The starting design was a 125-residue nanobody, modelled against a bacterial DUF2442 domain-containing protein.

Target sequence: MYLAIKDVKPLEDYTLLLKFENNEERIFDVKPYLEIGKFKELKDKNLFESVRVSFDSIEWANQLDLDPELLYEKSYNKSVKRNI

Starting nanobody: DVQLVESGGGLVNPGGSLRLSCAASGRTSSTAAMGWFRQAPGKEREFVVAILNLPSGSDAVSLEGRFTISRDNAKNTVYLQINSLRPEDTAVYYCASMDADGTSLRFRPENFDYWGQGTLVTVSS

This is the structural model for those sequences.
Amino acid sequence: MYLAIKDVKPLEDYTLLLKFENNEERIFDVKPYLEIGKFKELKDKNLFESVRVSFDSIEWANQLDLDPELLYEKSYNKSVKRNI
Amino acid sequence: DVQLVESGGGLVNPGGSLRLSCAASGRTSSTAAMGWFRQAPGKEREFVVAILNLPSGSDAVSLEGRFTISRDNAKNTVYLQINSLRPEDTAVYYCASMDADGTSLRFRPENFDYWGQGTLVTVSS
């Protein structure tokens, strides 16, 4: 079972604040994906900041999107420090 | 084109484990992800697990902890380890790969470009 995204906000250092349909808020780090094909284009900050909710997930202006289960599984709760 | 060949299917007892292999050949240098799907009789093909091809290392996504994926890059092979097998795991298991030149990293059948022939896993009841 997967959770849909209902809100997204671009943060610094290529990270996203995601709000899932169960009201969890999680941080997703996009940096690992910036070397895959067209995802390299997201290194442009203006394009990165274009992210919006689309259908059950997120989409950038160049039509890149990510699996909502990937987003949930690889994100972390924003109250948890991730620098360890 | 990429060619995918699955192996390792068969009949197993409930509670057992099985390891499936998927050997990839052909043009594999632009693969973004490889994954496993399964299709039980009368059901649609469903996602099991995927592994992303990241420069920083492999990153796997799985729906259940009983399914793990690993990759041997030297052999261009991915493996699906299935633990604690149950009769409802009986299905044809398919290996699939997704090219890096698309715009979507969604784990749905329509987003995968190449498919193997499938390997049957039967868990006795």

The structures were computed rather than measured, and every effect on binding was a judgment drawn from how a predictive model rated the interface. Residues are numbered sequentially along each chain, not by an antibody scheme.

The nanobody held on mainly with two loops. In CDR3, Thr103 through Arg108 lay along the target's Leu64 to Asp67, joined to that loop by backbone hydrogen bonds, while Arg106 and Arg108 formed salt bridges to target aspartates. In CDR2, Leu52, Leu54 and Pro55 covered the target's Pro32, Tyr33, Glu35 and Ile36. Nearby, Asp59 and framework residues 60 to 62 met the target helix bearing Leu70, Glu73 and Lys74. Each trial made replacements in the incumbent, the best design so far, and was compared with it.

Trial 1 was Asn53Lys/Phe107Tyr. Asn53 only grazed the target's Ile36, while Phe107 rested on Asp67 and hydrogen-bonded to it through the backbone. The pair was predicted to diminish binding. Tyr107 kept those contacts and reached Leu70, and Lys53 remained peripheral, but the binder's Asp59 lost its salt bridge to Lys74. That loss may have mattered, though neither replacement could be singled out.

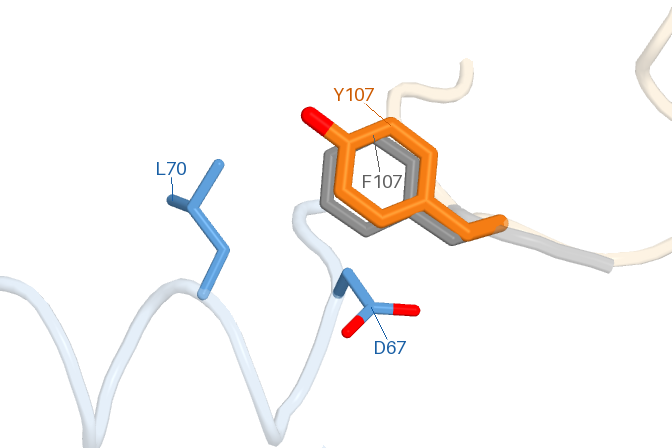
Phe107Tyr beside the target's Asp67 and Leu70, with the old side chain gray, the new one orange and target residues blue. These views use one predicted model apiece and draw its polar contacts as dashes; the text follows the consensus of the predictions, so the two can differ.

Trial 2, Leu105Trp/Arg106Lys, changed the middle of the CDR3 contact. Leu105 sat against the target's Phe39 and Leu66, and Arg106 formed salt bridges with Asp56 and Asp65. This variant scored above the incumbent and took its place. Trp105 added Tyr33 and Ile36 to the leucine's partners, while Lys106 kept only the Asp56 bridge and Leu54 slipped off Pro32 and Ile36. Fuller coverage of a hydrophobic patch by the broad indole ring was a plausible cause, although the two replacements shared the result.

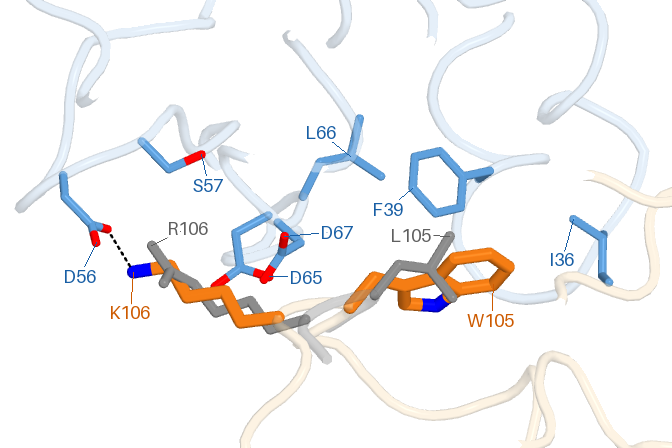
Leu105Trp/Arg106Lys among the target's Ile36, Phe39, Asp56, Asp65, Leu66 and Asp67.

Trial 3 introduced Leu54Met/Ser56Thr in CDR2, where Leu54 now leaned on the target's Tyr33 alone and Ser56 brushed Pro32. The design scored below the incumbent. Met54 spread across Pro32, Tyr33 and Ile36, but Thr56 found no lasting partner and Trp105 lost Tyr33. The longer methionine may have gained its contacts at the tryptophan's expense.

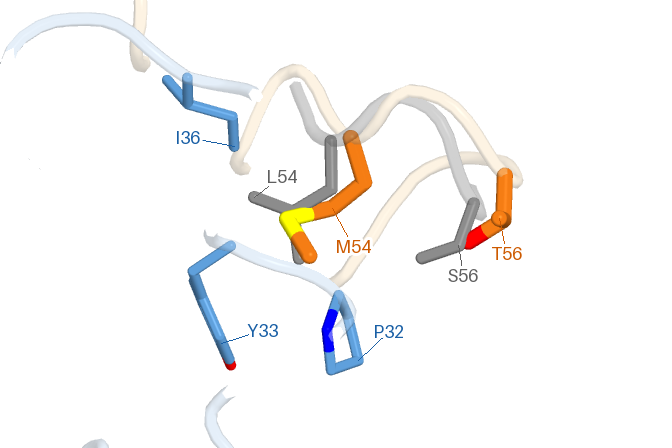
Leu54Met/Ser56Thr near the target's Pro32, Tyr33 and Ile36.

In trial 4, Met98Arg altered a CDR3 residue with no consistent target contact. The replacement was predicted to boost binding and was carried forward. Arg98 stayed clear of the target too. Elsewhere, Leu54 regained Ile36, Asp59 hydrogen-bonded to Tyr33, Thr103 met Gln63, and Trp105 lost Tyr33. Any benefit was probably indirect, perhaps through loop shape or through added positive charge near an acidic surface.

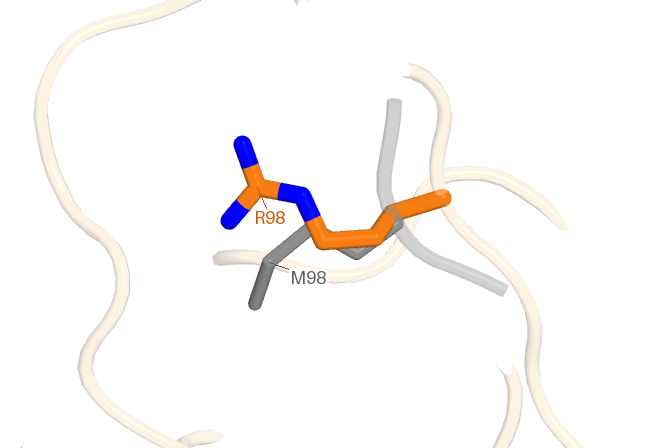
Met98Arg, with no target residue close enough to be drawn.

Trial 5 combined Ser104Tyr/Trp105Phe. Ser104 hydrogen-bonded to the target's Asp65, and Trp105 covered Ile36, Phe39 and Leu66. The variant scored far below the incumbent. No reliable binding pose emerged, so new contacts could not be read. Tyrosine may have been too bulky for the serine's place, or phenylalanine a poor stand-in for tryptophan.

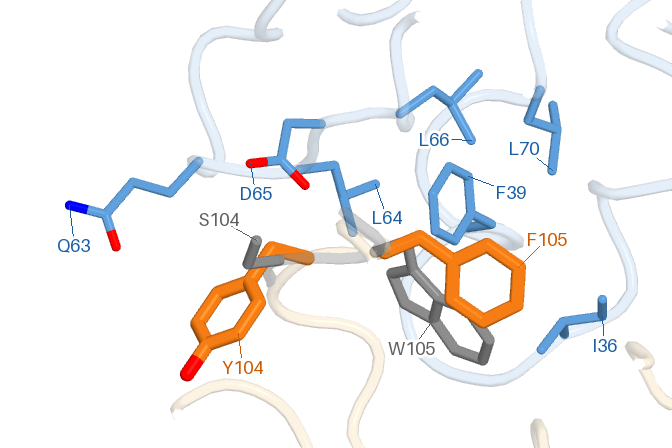
Ser104Tyr/Trp105Phe with target residues including Ile36, Phe39, Asp65 and Leu66.

Trial 6 made the single replacement Trp105His. Besides covering its hydrophobic patch, the tryptophan used its backbone to bond with the target's Asp65 and Asp67. Predicted binding diminished sharply. His105 held on to Phe39 and Asp65 but gave up Ile36, Leu66 and the Asp67 bond, and the binder's Leu52 lost Tyr33. A smaller, more polar ring apparently could not fill this site, which suggested that hydrophobic bulk mattered more than aromaticity.

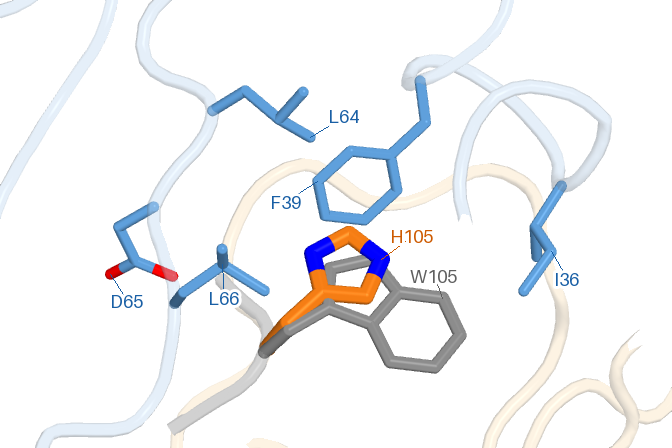
Trp105His facing the target's Ile36, Phe39, Asp65 and Leu66.

Phe107Glu/Arg108Tyr followed in trial 7. In the incumbent, Phe107 lay on the target's Asp67 and Leu70, while Arg108 only skimmed Tyr2 and Asp56. The pair scored far below the incumbent, and the complex could not be modelled with confidence. Putting a carboxylate beside Asp67 while removing a positive charge probably created repulsion, and the loss of the phenyl ring may have compounded it.

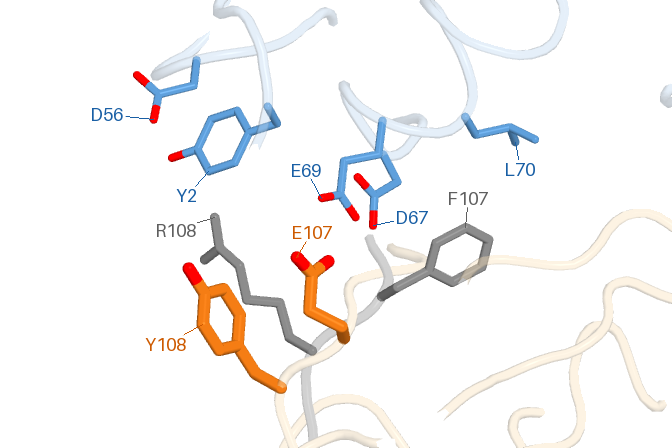
Phe107Glu/Arg108Tyr near the target's Tyr2, Asp56, Asp67, Glu69 and Leu70.

Trial 8 was Pro55Ser/Arg108Lys. Pro55 touched the target's Glu35, and Arg108 remained at the fringe of the interface. The design scored about level with the incumbent, which stayed. Ser55 still met Glu35, Lys108 made no stable contact, and Leu54 lost Ile36. Neither the proline ring nor the arginine's particular shape seemed essential.

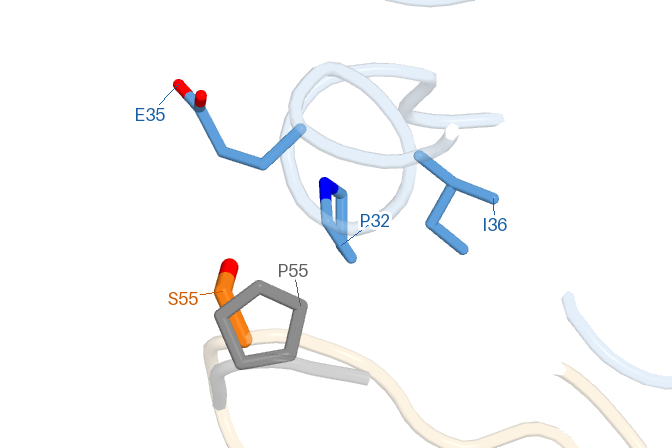
Pro55Ser beside the target's Pro32, Glu35 and Ile36.

Trial 9 tested Thr103Asp. The threonine lay against the target's Lys38 and Gln63, its backbone paired with that of Asp65. Predicted binding was essentially unchanged, and the threonine was retained. Asp103 preserved all of this and added a salt bridge to Lys38. An exposed ion pair often barely repays the cost of shedding water, which may be why it brought no advantage.

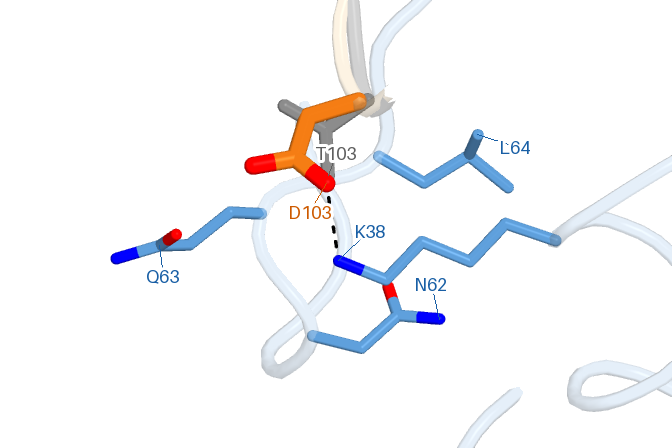
Thr103Asp with the target's Lys38, Asn62, Gln63 and Leu64.

Trial 10, Asp59Pro, replaced a CDR2 residue that hydrogen-bonded to the target's Tyr33 and formed a salt bridge with Lys74. The replacement was predicted to boost binding, giving a new incumbent. Pro59 simply rested against Lys74, with both polar interactions gone, while Leu54 recovered Pro32 and Leu52 left Leu70. Proline may have stiffened the loop in a useful shape, or shedding a negative charge may have suited this acidic target. The result also weakened the idea that the lost salt bridge explained trial 1.

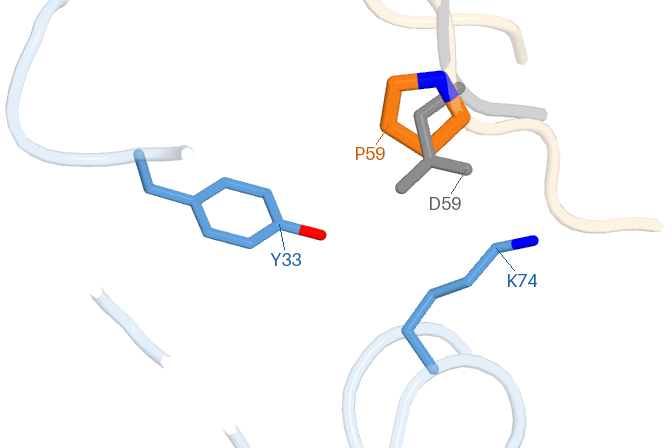
Asp59Pro next to the target's Tyr33 and Lys74.

Trial 11 was Ser56Trp, at a CDR2 position that hardly reached the target's Pro32. It scored below the incumbent. Trp56 lay against Pro32 and hydrogen-bonded to its backbone, so the contacts alone did not account for the decline.

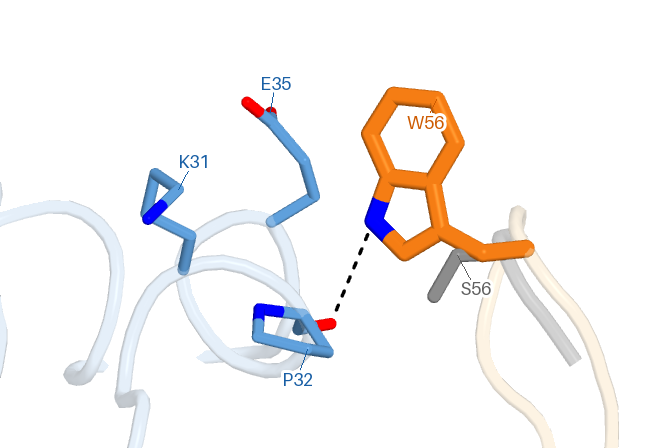
Ser56Trp by the target's Lys31, Pro32 and Glu35.

Trial 12 replaced the same marginal serine, this time as Ser56Tyr. The design scored on a par with the incumbent and was not adopted. Tyr56 made no persistent target contact. The position evidently had room for a large ring, but neither aromatic residue offered a predicted advantage.

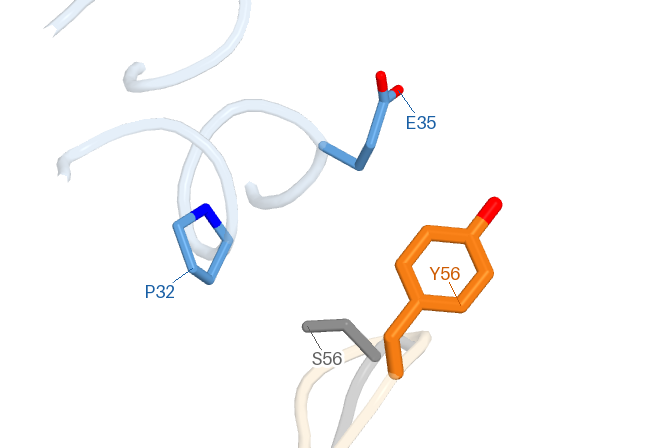
Ser56Tyr near the target's Pro32 and Glu35.

Trial 13 paired Thr103Gly/Lys106Arg. Thr103 touched the target's Lys38 and Gln63, while Lys106 bridged to Asp56 and lay along Asp65 and Asp67. Together they were predicted to diminish binding. Gly103 kept only the backbone bond to Asp65. Arg106 restored the Asp65 salt bridge and bonded to the backbone of the target's Ser54, but left Asp67. Glycine's flexibility and missing side chain may have outweighed those gains, though the arginine could also have been responsible.

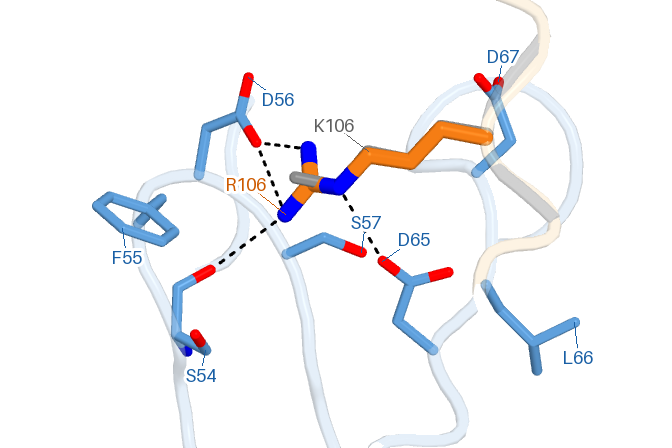
Lys106Arg among the target's Ser54, Asp56, Asp65 and Asp67.

Trial 14 made Leu54Phe, where the leucine nestled against the target's Pro32, Tyr33 and Ile36. The variant scored far below the incumbent. Phe54 touched the same residues, so a change of partners was not the explanation. Considered alongside the methionine variant, the result hinted that this spot suited leucine's compact, branched shape.

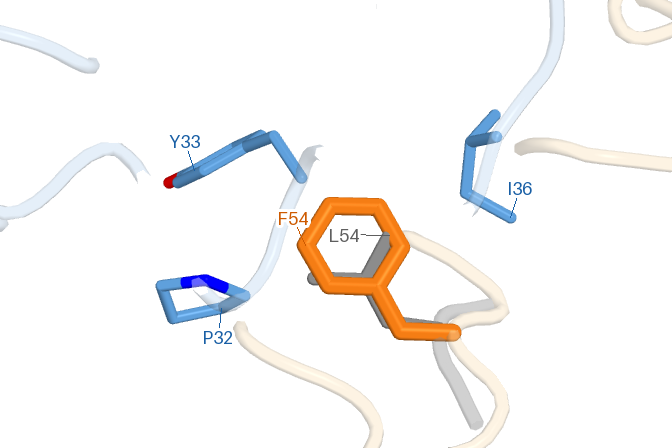
Leu54Phe against the target's Pro32, Tyr33 and Ile36.

Trial 15 was Thr103Pro, at the residue that met the target's Lys38 and Gln63 and shared a backbone bond with Asp65. It was predicted to diminish binding greatly. The nanobody shifted on the target, Pro103 scarcely reached Asp65, and Lys106 lost Asp67. Proline lacks an amide hydrogen and restricts the backbone, and either property could have broken the pairing between the loops.

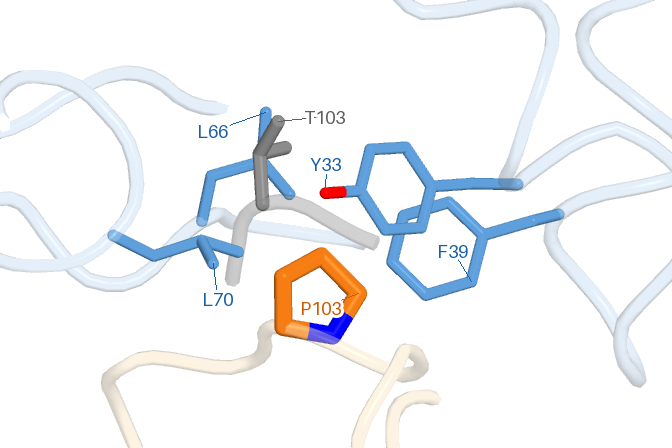
Thr103Pro, with the old binder laid onto the new pose and the target's Tyr33, Phe39, Leu66 and Leu70 drawn.

Trial 16, Thr103Ser, removed just a methyl group from the same threonine beside the target's Lys38 and Gln63. It scored much the same as the incumbent, which was kept. Ser103 maintained both contacts and the backbone bond to Asp65, suggesting that the methyl group contributed little.

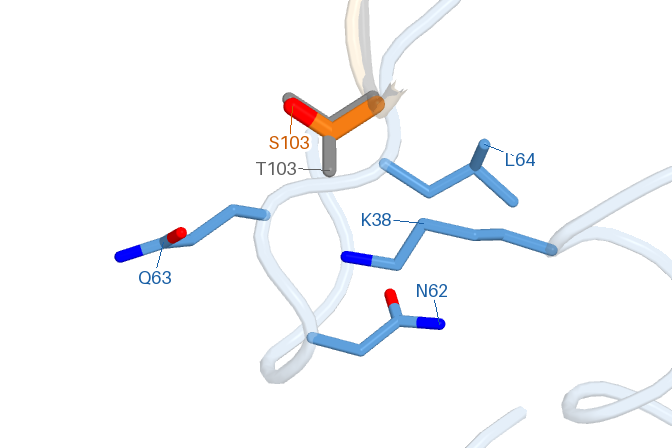
Thr103Ser with the target's Lys38, Asn62, Gln63 and Leu64.

The best design overall was therefore the incumbent from trial 10, carrying Asp59Pro/Met98Arg/Leu105Trp/Arg106Lys. It scored far above the starting nanobody, and its interface was predicted with confidence.

Final nanobody: DVQLVESGGGLVNPGGSLRLSCAASGRTSSTAAMGWFRQAPGKEREFVVAILNLPSGSPAVSLEGRFTISRDNAKNTVYLQINSLRPEDTAVYYCASRDADGTSWKFRPENFDYWGQGTLVTVSS

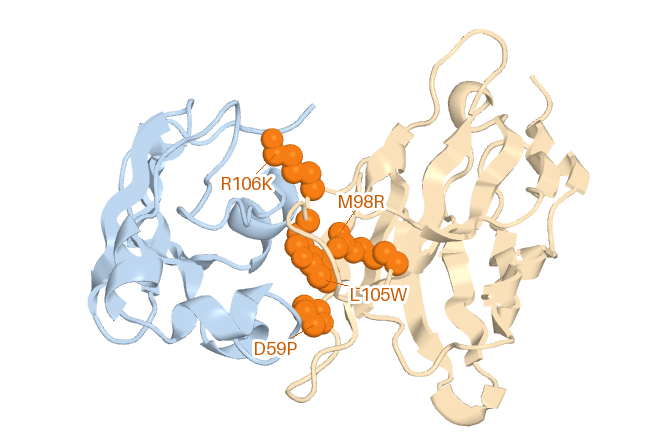
The whole final complex, with the target pale blue, the binder pale orange and side chains that differ from the start as orange spheres.

Against this target, the predictions favored a CDR3 whose backbone bonded to the target's Asp65 and Asp67, anchored by a large hydrophobic side chain at binder position 105. Tryptophan there covered Ile36, Phe39 and Leu66. Around it, the favored design had a small polar residue at 103 (threonine, serine or aspartate), serine at 104 bonded to Asp65, lysine at 106 facing Asp56, and phenylalanine at 107 over Asp67 and Leu70. In CDR2, the predictions preferred leucine at 54 on Pro32, Tyr33 and Ile36, and proline at 59 against Lys74. Arginine at 98 helped without touching the target, while positions 55 and 108 tolerated modest changes.

They argued against proline at 103, histidine at 105, phenylalanine at 54 and tryptophan at 56. Evidence from paired replacements also cautioned against glycine at 103, bulk at 104 and an acid at 107. Extra salt bridges and rim contacts did not reliably raise predicted binding, so the outcomes favored preserving the backbone pairing and fitting the hydrophobic patch over simply adding interactions.